# Reading side-chain changes in a minibinder for an MmcQ/YjbR protein

The target is an MmcQ/YjbR family DNA-binding protein from Bradyrhizobium.

Target sequence: MSQARFRKIALSLPDAVEGAHRGHADFRVGTRIFATLGYPDADWGMVKLTPEQQAMVVEAEPEIFRPVPGGWGKGGSTNVRLAKADPATLRSALTMARDNITARPAKKAPVKNARAKKSS

Starting binder sequence: MKMTEEQYEFYYFAAVVFLSEEYGIDVDSLSEEQLRIIVVKAIEKGGPDFEDEEKSFEVFQGFIEFYVEVMQ

Predicted starting complex, target first:
């Protein structure tokens, strides 16, 4: 099962930690997810790339990478076929996804909530 | 609105990743029930439109943002 390879590489990246939602593993820096594993099924991982990075990897290795279907994929989220992905390709994609977190600061809360306190 | 479990799973996971990556929201701070309610309400407002899926997905994301804001 290629899931172990994906997980090992994801967790080898700086500050990466593992979480989960609905039984599918995800990989984060702080609170921000950069990759997931086991969705839509056990044959797939996902890496959060920019649309430009997505286009590059899909063109280069279409048997490994495909955009997530629909509008979710247009934002750069990219499925990785685990059975086809070699370690170097996984490391390259996971590194890009992890590094995007530091390259793109998180968005602020919407304007209409500017004065609200989140805690109590 | 009637949707399959697979469609729900798709939009649920899309919302989790969107809130987490784009807004840095700690999705573990939201219960599965809270996330389900947010996703279902957002689907009702901007549910799938197969003729313009891209635009309907943007509306879905907008409602996800709005609903999470009012819950916090």
């Amino acid at each position: 099962m290629s899931q172990a390879r994906f997980r090992k590489i994801a967790l080898s990246l700086p500050d990466a930690v593992e979480g989960a939602h609905r039984g599918h593993a995800d990989f984060r820096v702080g609170t921000r997810i950069f990759a997931t594993l086991g969705y839509p099924d056990a044959d797939w991982g996902m890496v959060k790339l920019t649309p430009e990075q997505q286009a590059m990897v899909v063109e280069a290795e279409p048997e490994i990478f495909r955009p997530v279907p629909g509008g979710w994929g247009k934002g750069g989220s990219t499925n990785v076929r685990l059975a086809k992905a070699d370690p170097a390709t996984l490391r390259s994609a996971l590194t890009m996804a992890r590094d995007n977190i530091t390259a793109r600061p998180a968005k602020k809360a919407p304007v209409k909530n500017a004065r609200a306190k989140k805690s109590s | 609105m009637k949707m399959t479990e697979e469609q729900y799973e798709f939009y649920y996971f899309a919302a989790v990743v969107f809130l987490s990556e784009e807004y840095g929201i700690d999705v573990d701070s939201l219960s599965e029930e809270q996330l389900r309610i947010i996703v279902v309400k957002a689907i009702e407002k901007g549910g799938p439109d197969f003729e313009d899926e891209e635009k309907s997905f943007e509306v879905f994301q907008g409602f996800i943002e709005f609903y999470v804001e009012v819950m916090q």

All structures and binding effects here are computed estimates that only experiments could confirm.

## Glu69 to Arg

Problem: Glu69, in the binder's third helix, rests against target Pro110. So if I change it to Arg, does predicted binding go down?

Solution: No, it holds about steady, and the starting design remains the running best. Arg69 leans on target Ala109 instead. Tolerance of a reversed charge suggests that charge matters little here.

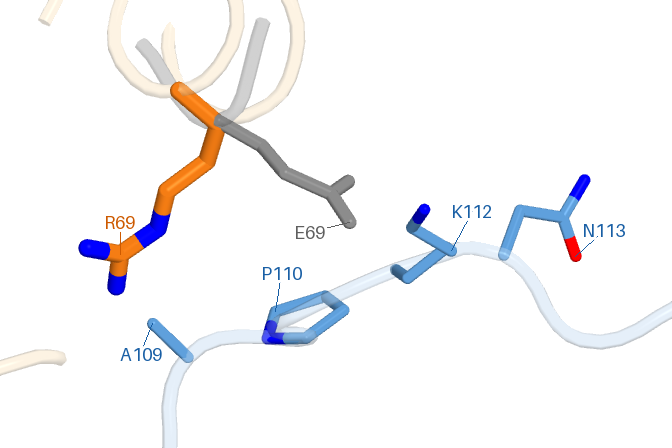
Glu69 to Arg near target Ala109 and Pro110, with the old side chain gray, the new one orange and target residues blue. In every panel, a dashed line is a polar contact in that particular model; the description keeps to bonds found in a majority of the models.

## Ala14 to Val, Arg36 to Lys, Lys55 to Glu

Problem: Ala14, in the binder's first helix, touches target Trp72; Arg36 and Lys55, in its second and third helices, make no lasting contact. Predict how Val, Lys and Glu, respectively, shift affinity.

Solution: Upward; predicted affinity rises, and all three changes carry forward. Val14 still meets Trp72, perhaps filling the space beside the ring better. Binder Val17 and Phe50 gain contacts with target Ile33 and Pro69, and the salt bridge to target Lys74 passes from binder Glu54 to Glu53. This candidate alone cannot assign credit.

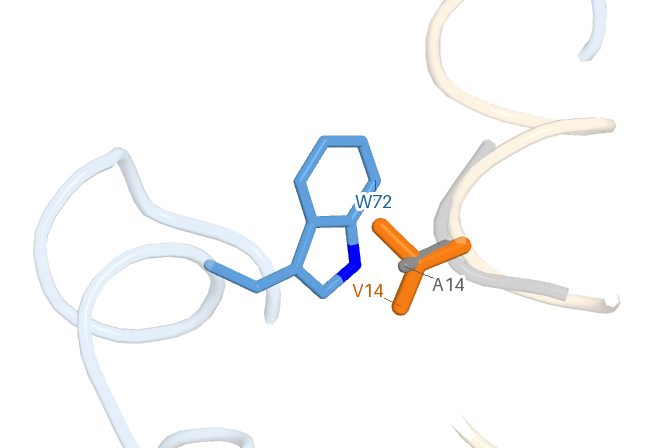
Ala14 to Val beside target Trp72.

## Val17 to Leu, Gly24 to Glu, Glu53 to Ser

Problem: The binder's first-helix Val17 nestles against target Ile33, Met46 and Trp72, its loop Gly24 makes a backbone hydrogen bond to target Thr31, and its Glu53 pairs with target Lys74. Would you tell me whether the candidate with Leu, Glu and Ser binds more tightly or more loosely than the running best?

Solution: Far more loosely, the prediction says. Leu17 adds target Thr36 and Lys48, and Glu24 reaches target Arg32, but Ser53 disengages and binder Glu21 loses its salt bridge to Arg32. The larger side chains may crowd the interface.

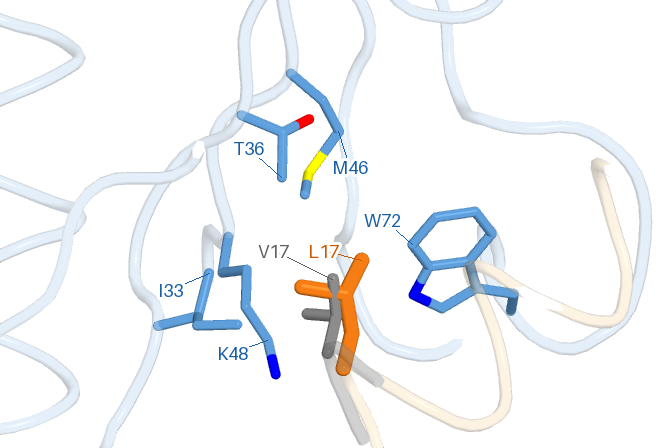
Val17 to Leu among target Ile33, Thr36, Met46, Lys48 and Trp72.

## Tyr23 to Leu

Problem: Tyr23 ends the binder's first helix and lies along target Lys107, Lys108 and Ala109. If I introduce Leu, does binding go down?

Solution: Yes, predicted binding drops. Leu23 reaches only Lys107, and binder Val17 and Phe50 lose contacts too. A broad aromatic ring probably covers this target loop better than a shorter, branched side chain.

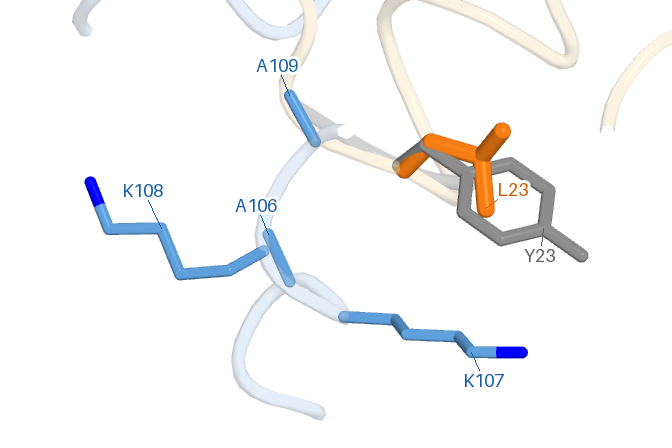
Tyr23 to Leu beside target Ala106 through Ala109.

## Tyr8 to Arg, Glu22 to Gln, Asp28 to Leu

Problem: In the binder's first helix, Tyr8 grazes target Arg22 and Glu22 forms a salt bridge with target Lys107; its loop Asp28 pairs with target Arg28. Which way do Arg, Gln and Leu move affinity?

Solution: Sharply downward in the prediction, with no reliable placement of the binder. Removing two acids and adding a base plausibly suits this positively charged surface poorly.

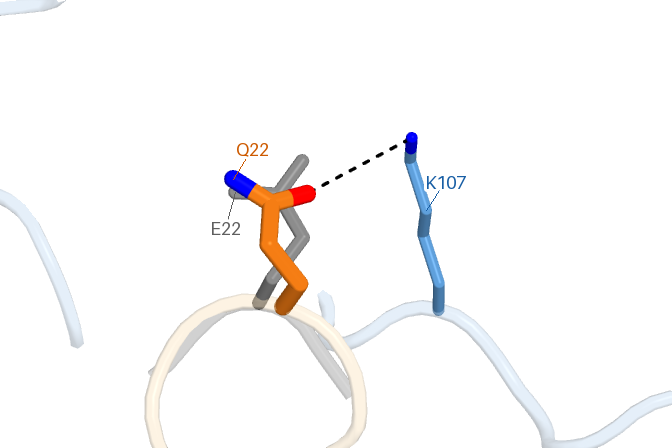
Glu22 to Gln beside target Lys107.

## Val14 to Ala

Problem: Binder Val14 sits against target Trp72. With Ala restored, does the candidate bind more tightly or more loosely than the running best?

Solution: More loosely, as modelled. Ala14 still touches Trp72, but the contacts gained earlier by binder Val17, Phe50 and Glu53 disappear. This reversal isolates a contribution from Val14, whose extra methyl groups may help seat the binder.

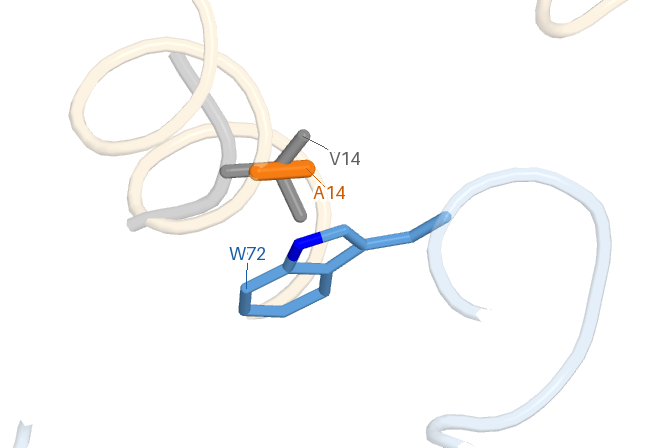
Val14 to Ala beside target Trp72.

## Glu9 to Asp, Val17 to Gly, Phe18 to Asp

Problem: Along the binder's first helix, Glu9 pairs with target Arg22, Val17 covers target Ile33, Met46 and Trp72, and Phe18 has no persistent partner on the target. If I introduce Asp, Gly and Asp, does binding fall?

Solution: Yes, predicted binding falls steeply, and no trustworthy complex emerges. Glycine removes a hydrophobic side chain and tends to loosen helices, while Asp18 puts charge beside a nonpolar patch. Either could be responsible.

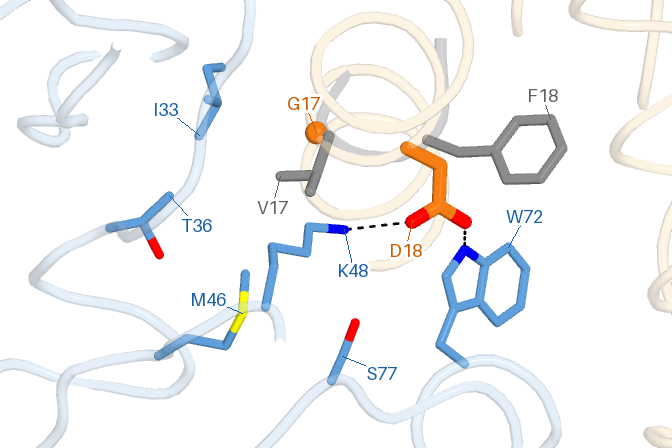
Val17 to Gly and Phe18 to Asp near target Ile33, Met46, Lys48 and Trp72.

## Tyr23 to Thr, Asp26 to Ile, Ser56 to Thr

Problem: Binder Tyr23 lines target Lys107 through Ala109, binder Asp26 touches target Thr31 from the loop, and binder Ser56, in the third helix, hydrogen-bonds to the backbone of target Gly71. Predict the direction for Thr, Ile and Thr.

Solution: Downward; computed affinity drops greatly, and the binder's position becomes uncertain. Losing the Tyr23 ring probably contributes, as it seems to with Leu, though the other changes may also hurt.

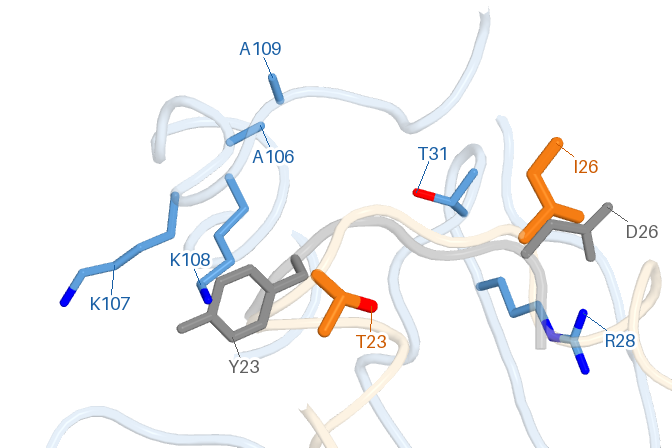
Tyr23 to Thr and Asp26 to Ile near target Arg28, Thr31 and Lys107.

## Val17 to Asn, Glu21 to Asp, Gly24 to Asp

Problem: Binder Val17 covers the hydrophobic patch, and Gly24 bonds to target Thr31. Between them, Glu21 forms salt bridges with target Arg32, Lys48 and Arg104. Would you expect Asn17, Asp21 and Asp24 to bind more tightly or more loosely?

Solution: Much more loosely, by prediction. Asn17 hydrogen-bonds to Lys48 but leaves target Ile33 and Met46. Asp21 keeps only Lys48, and Asp24 still bonds to Thr31. Lost hydrophobic cover and a shorter acidic reach are plausible costs.

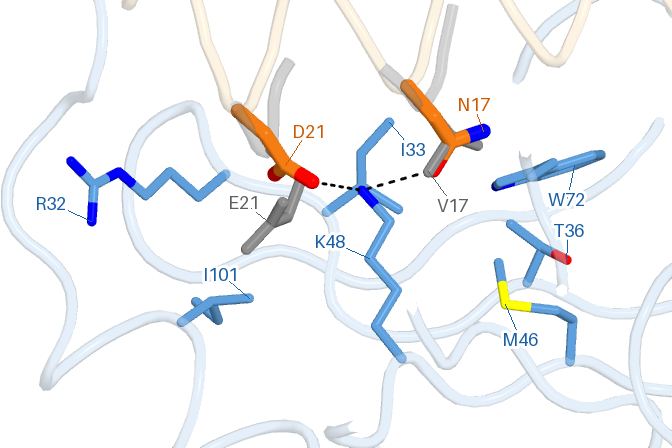
Glu21 to Asp and Val17 to Asn among target Arg32, Ile33, Met46, Lys48 and Trp72.

## Glu58 to Ile

Problem: Glu58, in the binder's third helix, makes no sustained target contact. So if I introduce Ile, does binding go down?

Solution: No, predicted binding goes up, and Ile58 joins the running best. It also stays clear of the target, so contacts do not explain the gain. An effect on the binder's own fold is possible.

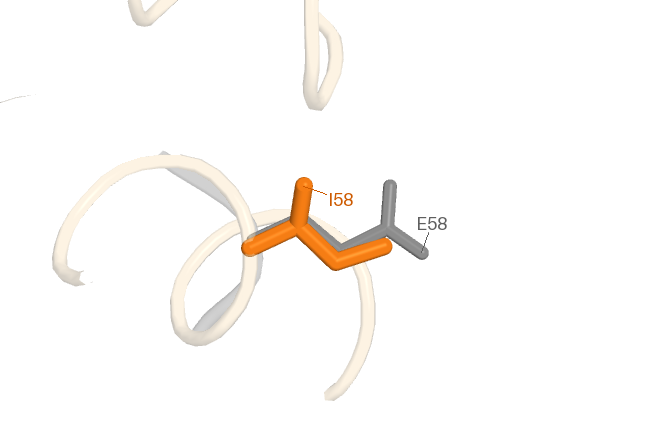
Glu58 to Ile, with no target residue near enough to draw.

## Asp26 to Tyr

Problem: The binder's loop Asp26 rests on target Thr31. Predict the direction in which Tyr shifts affinity.

Solution: Downward; modelled affinity drops a long way. Tyr26 hydrogen-bonds to the target's Ala20 backbone and the target's own Asp26, and spreads across target Arg28, Thr31 and Ile33. Yet binder Glu21 and Asp28 lose their salt bridges to target Arg32 and Arg28. The bulky ring seems to displace more valuable interactions than it adds.

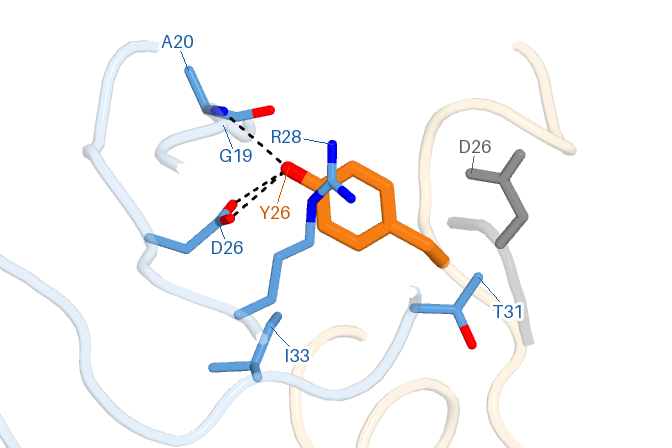
Binder Asp26 to Tyr among target Ala20, Asp26, Arg28, Thr31 and Ile33.

## Ile25 to Ser, Val27 to Asp, Gln72 to Asp

Problem: In the binder's loop, Ile25 brushes target Thr31 and Val27 skims target Arg28 and Ile33; its terminal Gln72 has no regular contact. Do Ser, Asp and Asp give tighter or looser binding?

Solution: Far looser binding is predicted, without a dependable bound arrangement. The two hydrophobic residues may support the loop's shape, although no change is isolated here.

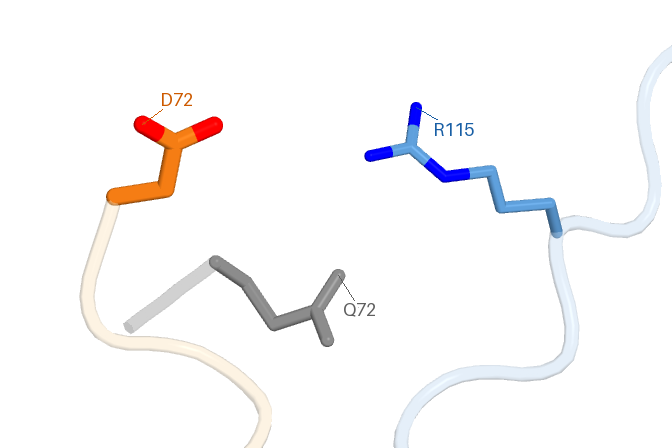
Gln72 to Asp near target Arg115, with the candidate laid onto the earlier design's pose.

## Gly24 to Asp

Problem: Binder Gly24, just past the first helix, bonds through its backbone to target Thr31. If I introduce Asp alone, does binding go down?

Solution: Yes, predicted binding drops heavily. Asp24 bonds to Thr31 and touches target Ala106, but binder Glu21 loses its bridge to target Arg32, as in the Glu24 candidate. This turn may need glycine's backbone freedom, or may not tolerate another acid.

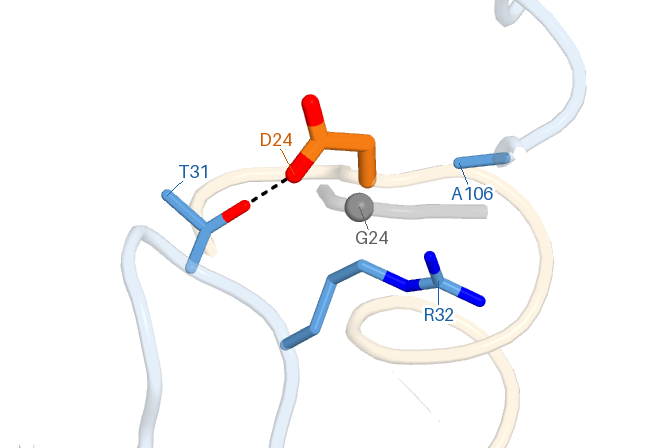
Gly24 to Asp near target Thr31, Arg32 and Ala106.

## Ile25 to Leu

Problem: Binder Ile25 makes only glancing contact with target Thr31. Which way does its isomer, Leu, shift affinity?

Solution: Far downward, according to the prediction. Leu25 touches Thr31 just as lightly, so direct contact offers no explanation. Binder Glu22 loses its salt bridge to target Lys107, and binder Tyr23 shifts off that lysine, hinting that the branching at position 25 helps position its neighbours.

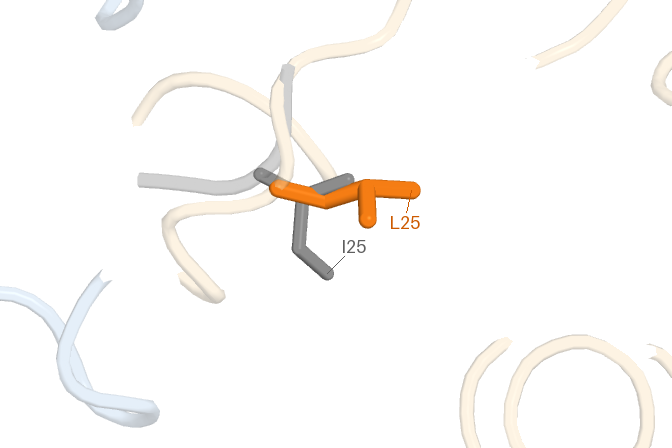
Ile25 to Leu, with no target residue close enough to show.

## Val68 to Ala

Problem: The binder's Val68, late in the third helix, presses on target Pro110. Would you kindly tell me whether the Ala candidate binds more tightly or more loosely?

Solution: More tightly, as computed, and it becomes the running best. Ala68 only grazes Pro110, while binder Phe13 trades target Thr36 for Arg22. A smaller side chain may let the binder settle more comfortably.

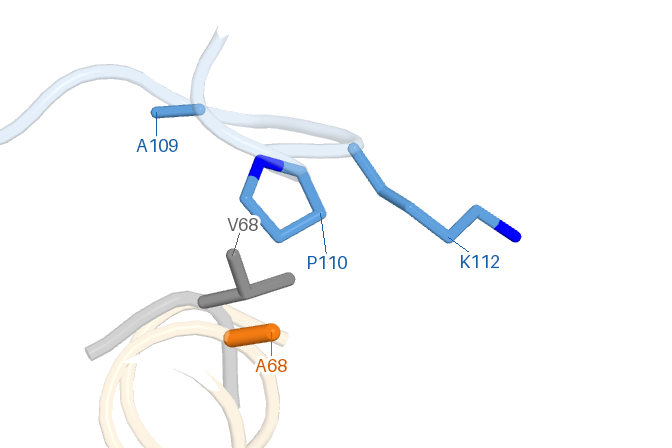
Val68 to Ala near target Ala109, Pro110 and Lys112.

## Ser29 to Thr

Problem: Ser29, in the binder's loop, has no consistent target contact. If I introduce Thr, does binding weaken?

Solution: No, predicted binding holds about level, and Ser29 stays. Thr29 finds no lasting partner either, so its extra methyl group probably matters little.

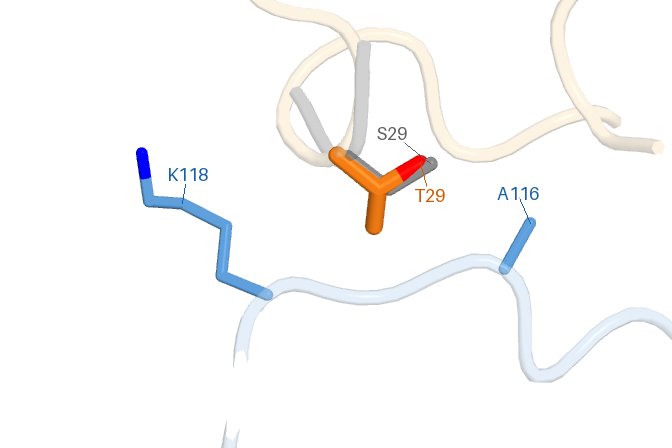
Ser29 to Thr with target Ala116 and Lys118.

## Glu9 to Gln

Problem: Binder Glu9 forms a salt bridge with target Arg22. Predict how neutral Gln shifts affinity.

Solution: In neither direction; expected affinity is about unchanged, and the running best keeps Glu9. Gln9 merely brushes target Arg22 and Tyr39. The salt bridge apparently contributes little, perhaps because water competes for it.

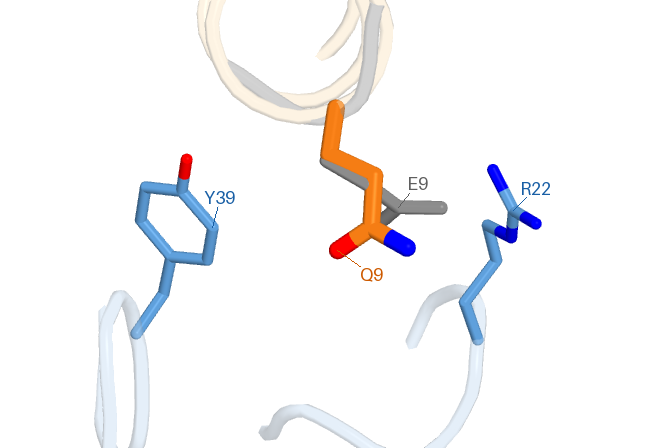
Glu9 to Gln beside target Arg22 and Tyr39.

## Phe13 to Lys, Phe18 to Trp, Leu35 to Tyr

Problem: Binder Phe13 lies among target His21, Arg22, His24 and Tyr39, and binder Phe18 now touches target Trp72. The binder's second-helix Leu35 skims His21. With Lys, Trp and Tyr, is binding tighter or looser?

Solution: Much looser, the prediction indicates. Lys13 keeps only faint contacts, Trp18 and Tyr35 hold none steadily, and binder Glu21 loses its bridge to target Arg32. Swapping a ring for a positive charge among aromatic and basic residues is a likely cost, though not separable from the others.

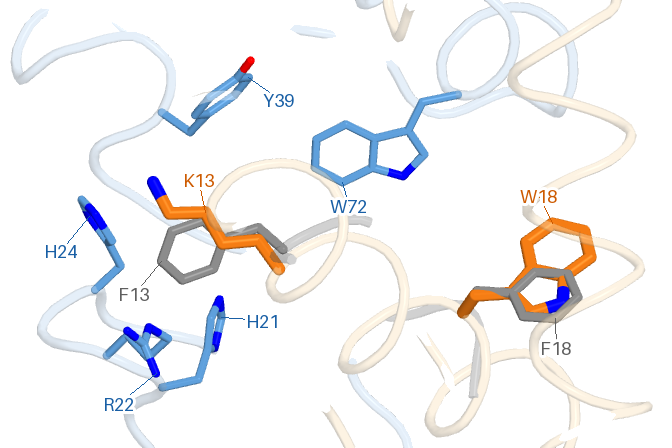
Phe13 to Lys and Phe18 to Trp near target His21, Arg22, His24, Tyr39 and Trp72.

## The resulting design and what this target wants

The best design overall carries Ala14 to Val, Arg36 to Lys, Lys55 to Glu, Glu58 to Ile and Val68 to Ala. It is predicted to bind far better than the start, with a confidently modelled interface.

Final sequence: MKMTEEQYEFYYFVAVVFLSEEYGIDVDSLSEEQLKIIVVKAIEKGGPDFEDEEESFIVFQGFIEFYAEVMQ

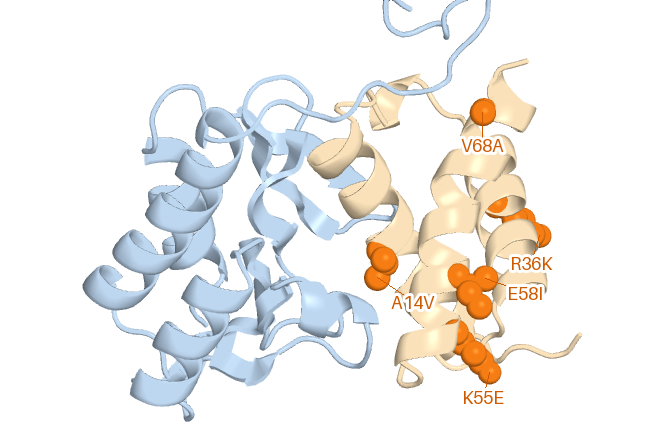
The final complex, with the target pale blue, the binder pale orange and side chains that differ from the start as orange spheres.

The predictions favor a first helix with a hydrophobic face: Val14 and Val17 against the target patch of Trp72, Ile33 and Met46, Phe13 near target His24 and Tyr39, and Tyr23 along target Lys107 through Ala109. Single changes support Val14 and Tyr23, while the case for Phe13 and Val17 rests on combined changes.

Around that face, they favor acids at binder positions 21, 22 and 28, opposite target Arg32, Lys107 and Arg28, though none is tested alone. The bridge from Glu21 to Arg32 vanishes in several much poorer candidates, whereas the charges at binder positions 9 and 69 appear dispensable.

They also favor binder residues with little or no side-chain contact: Gly24 and Ile25 in the loop, Ile58 and a small Ala68 in the third helix. They argue against polar residues on the hydrophobic face, an acid at position 24 and a bulky ring at position 26, even when such changes add contacts.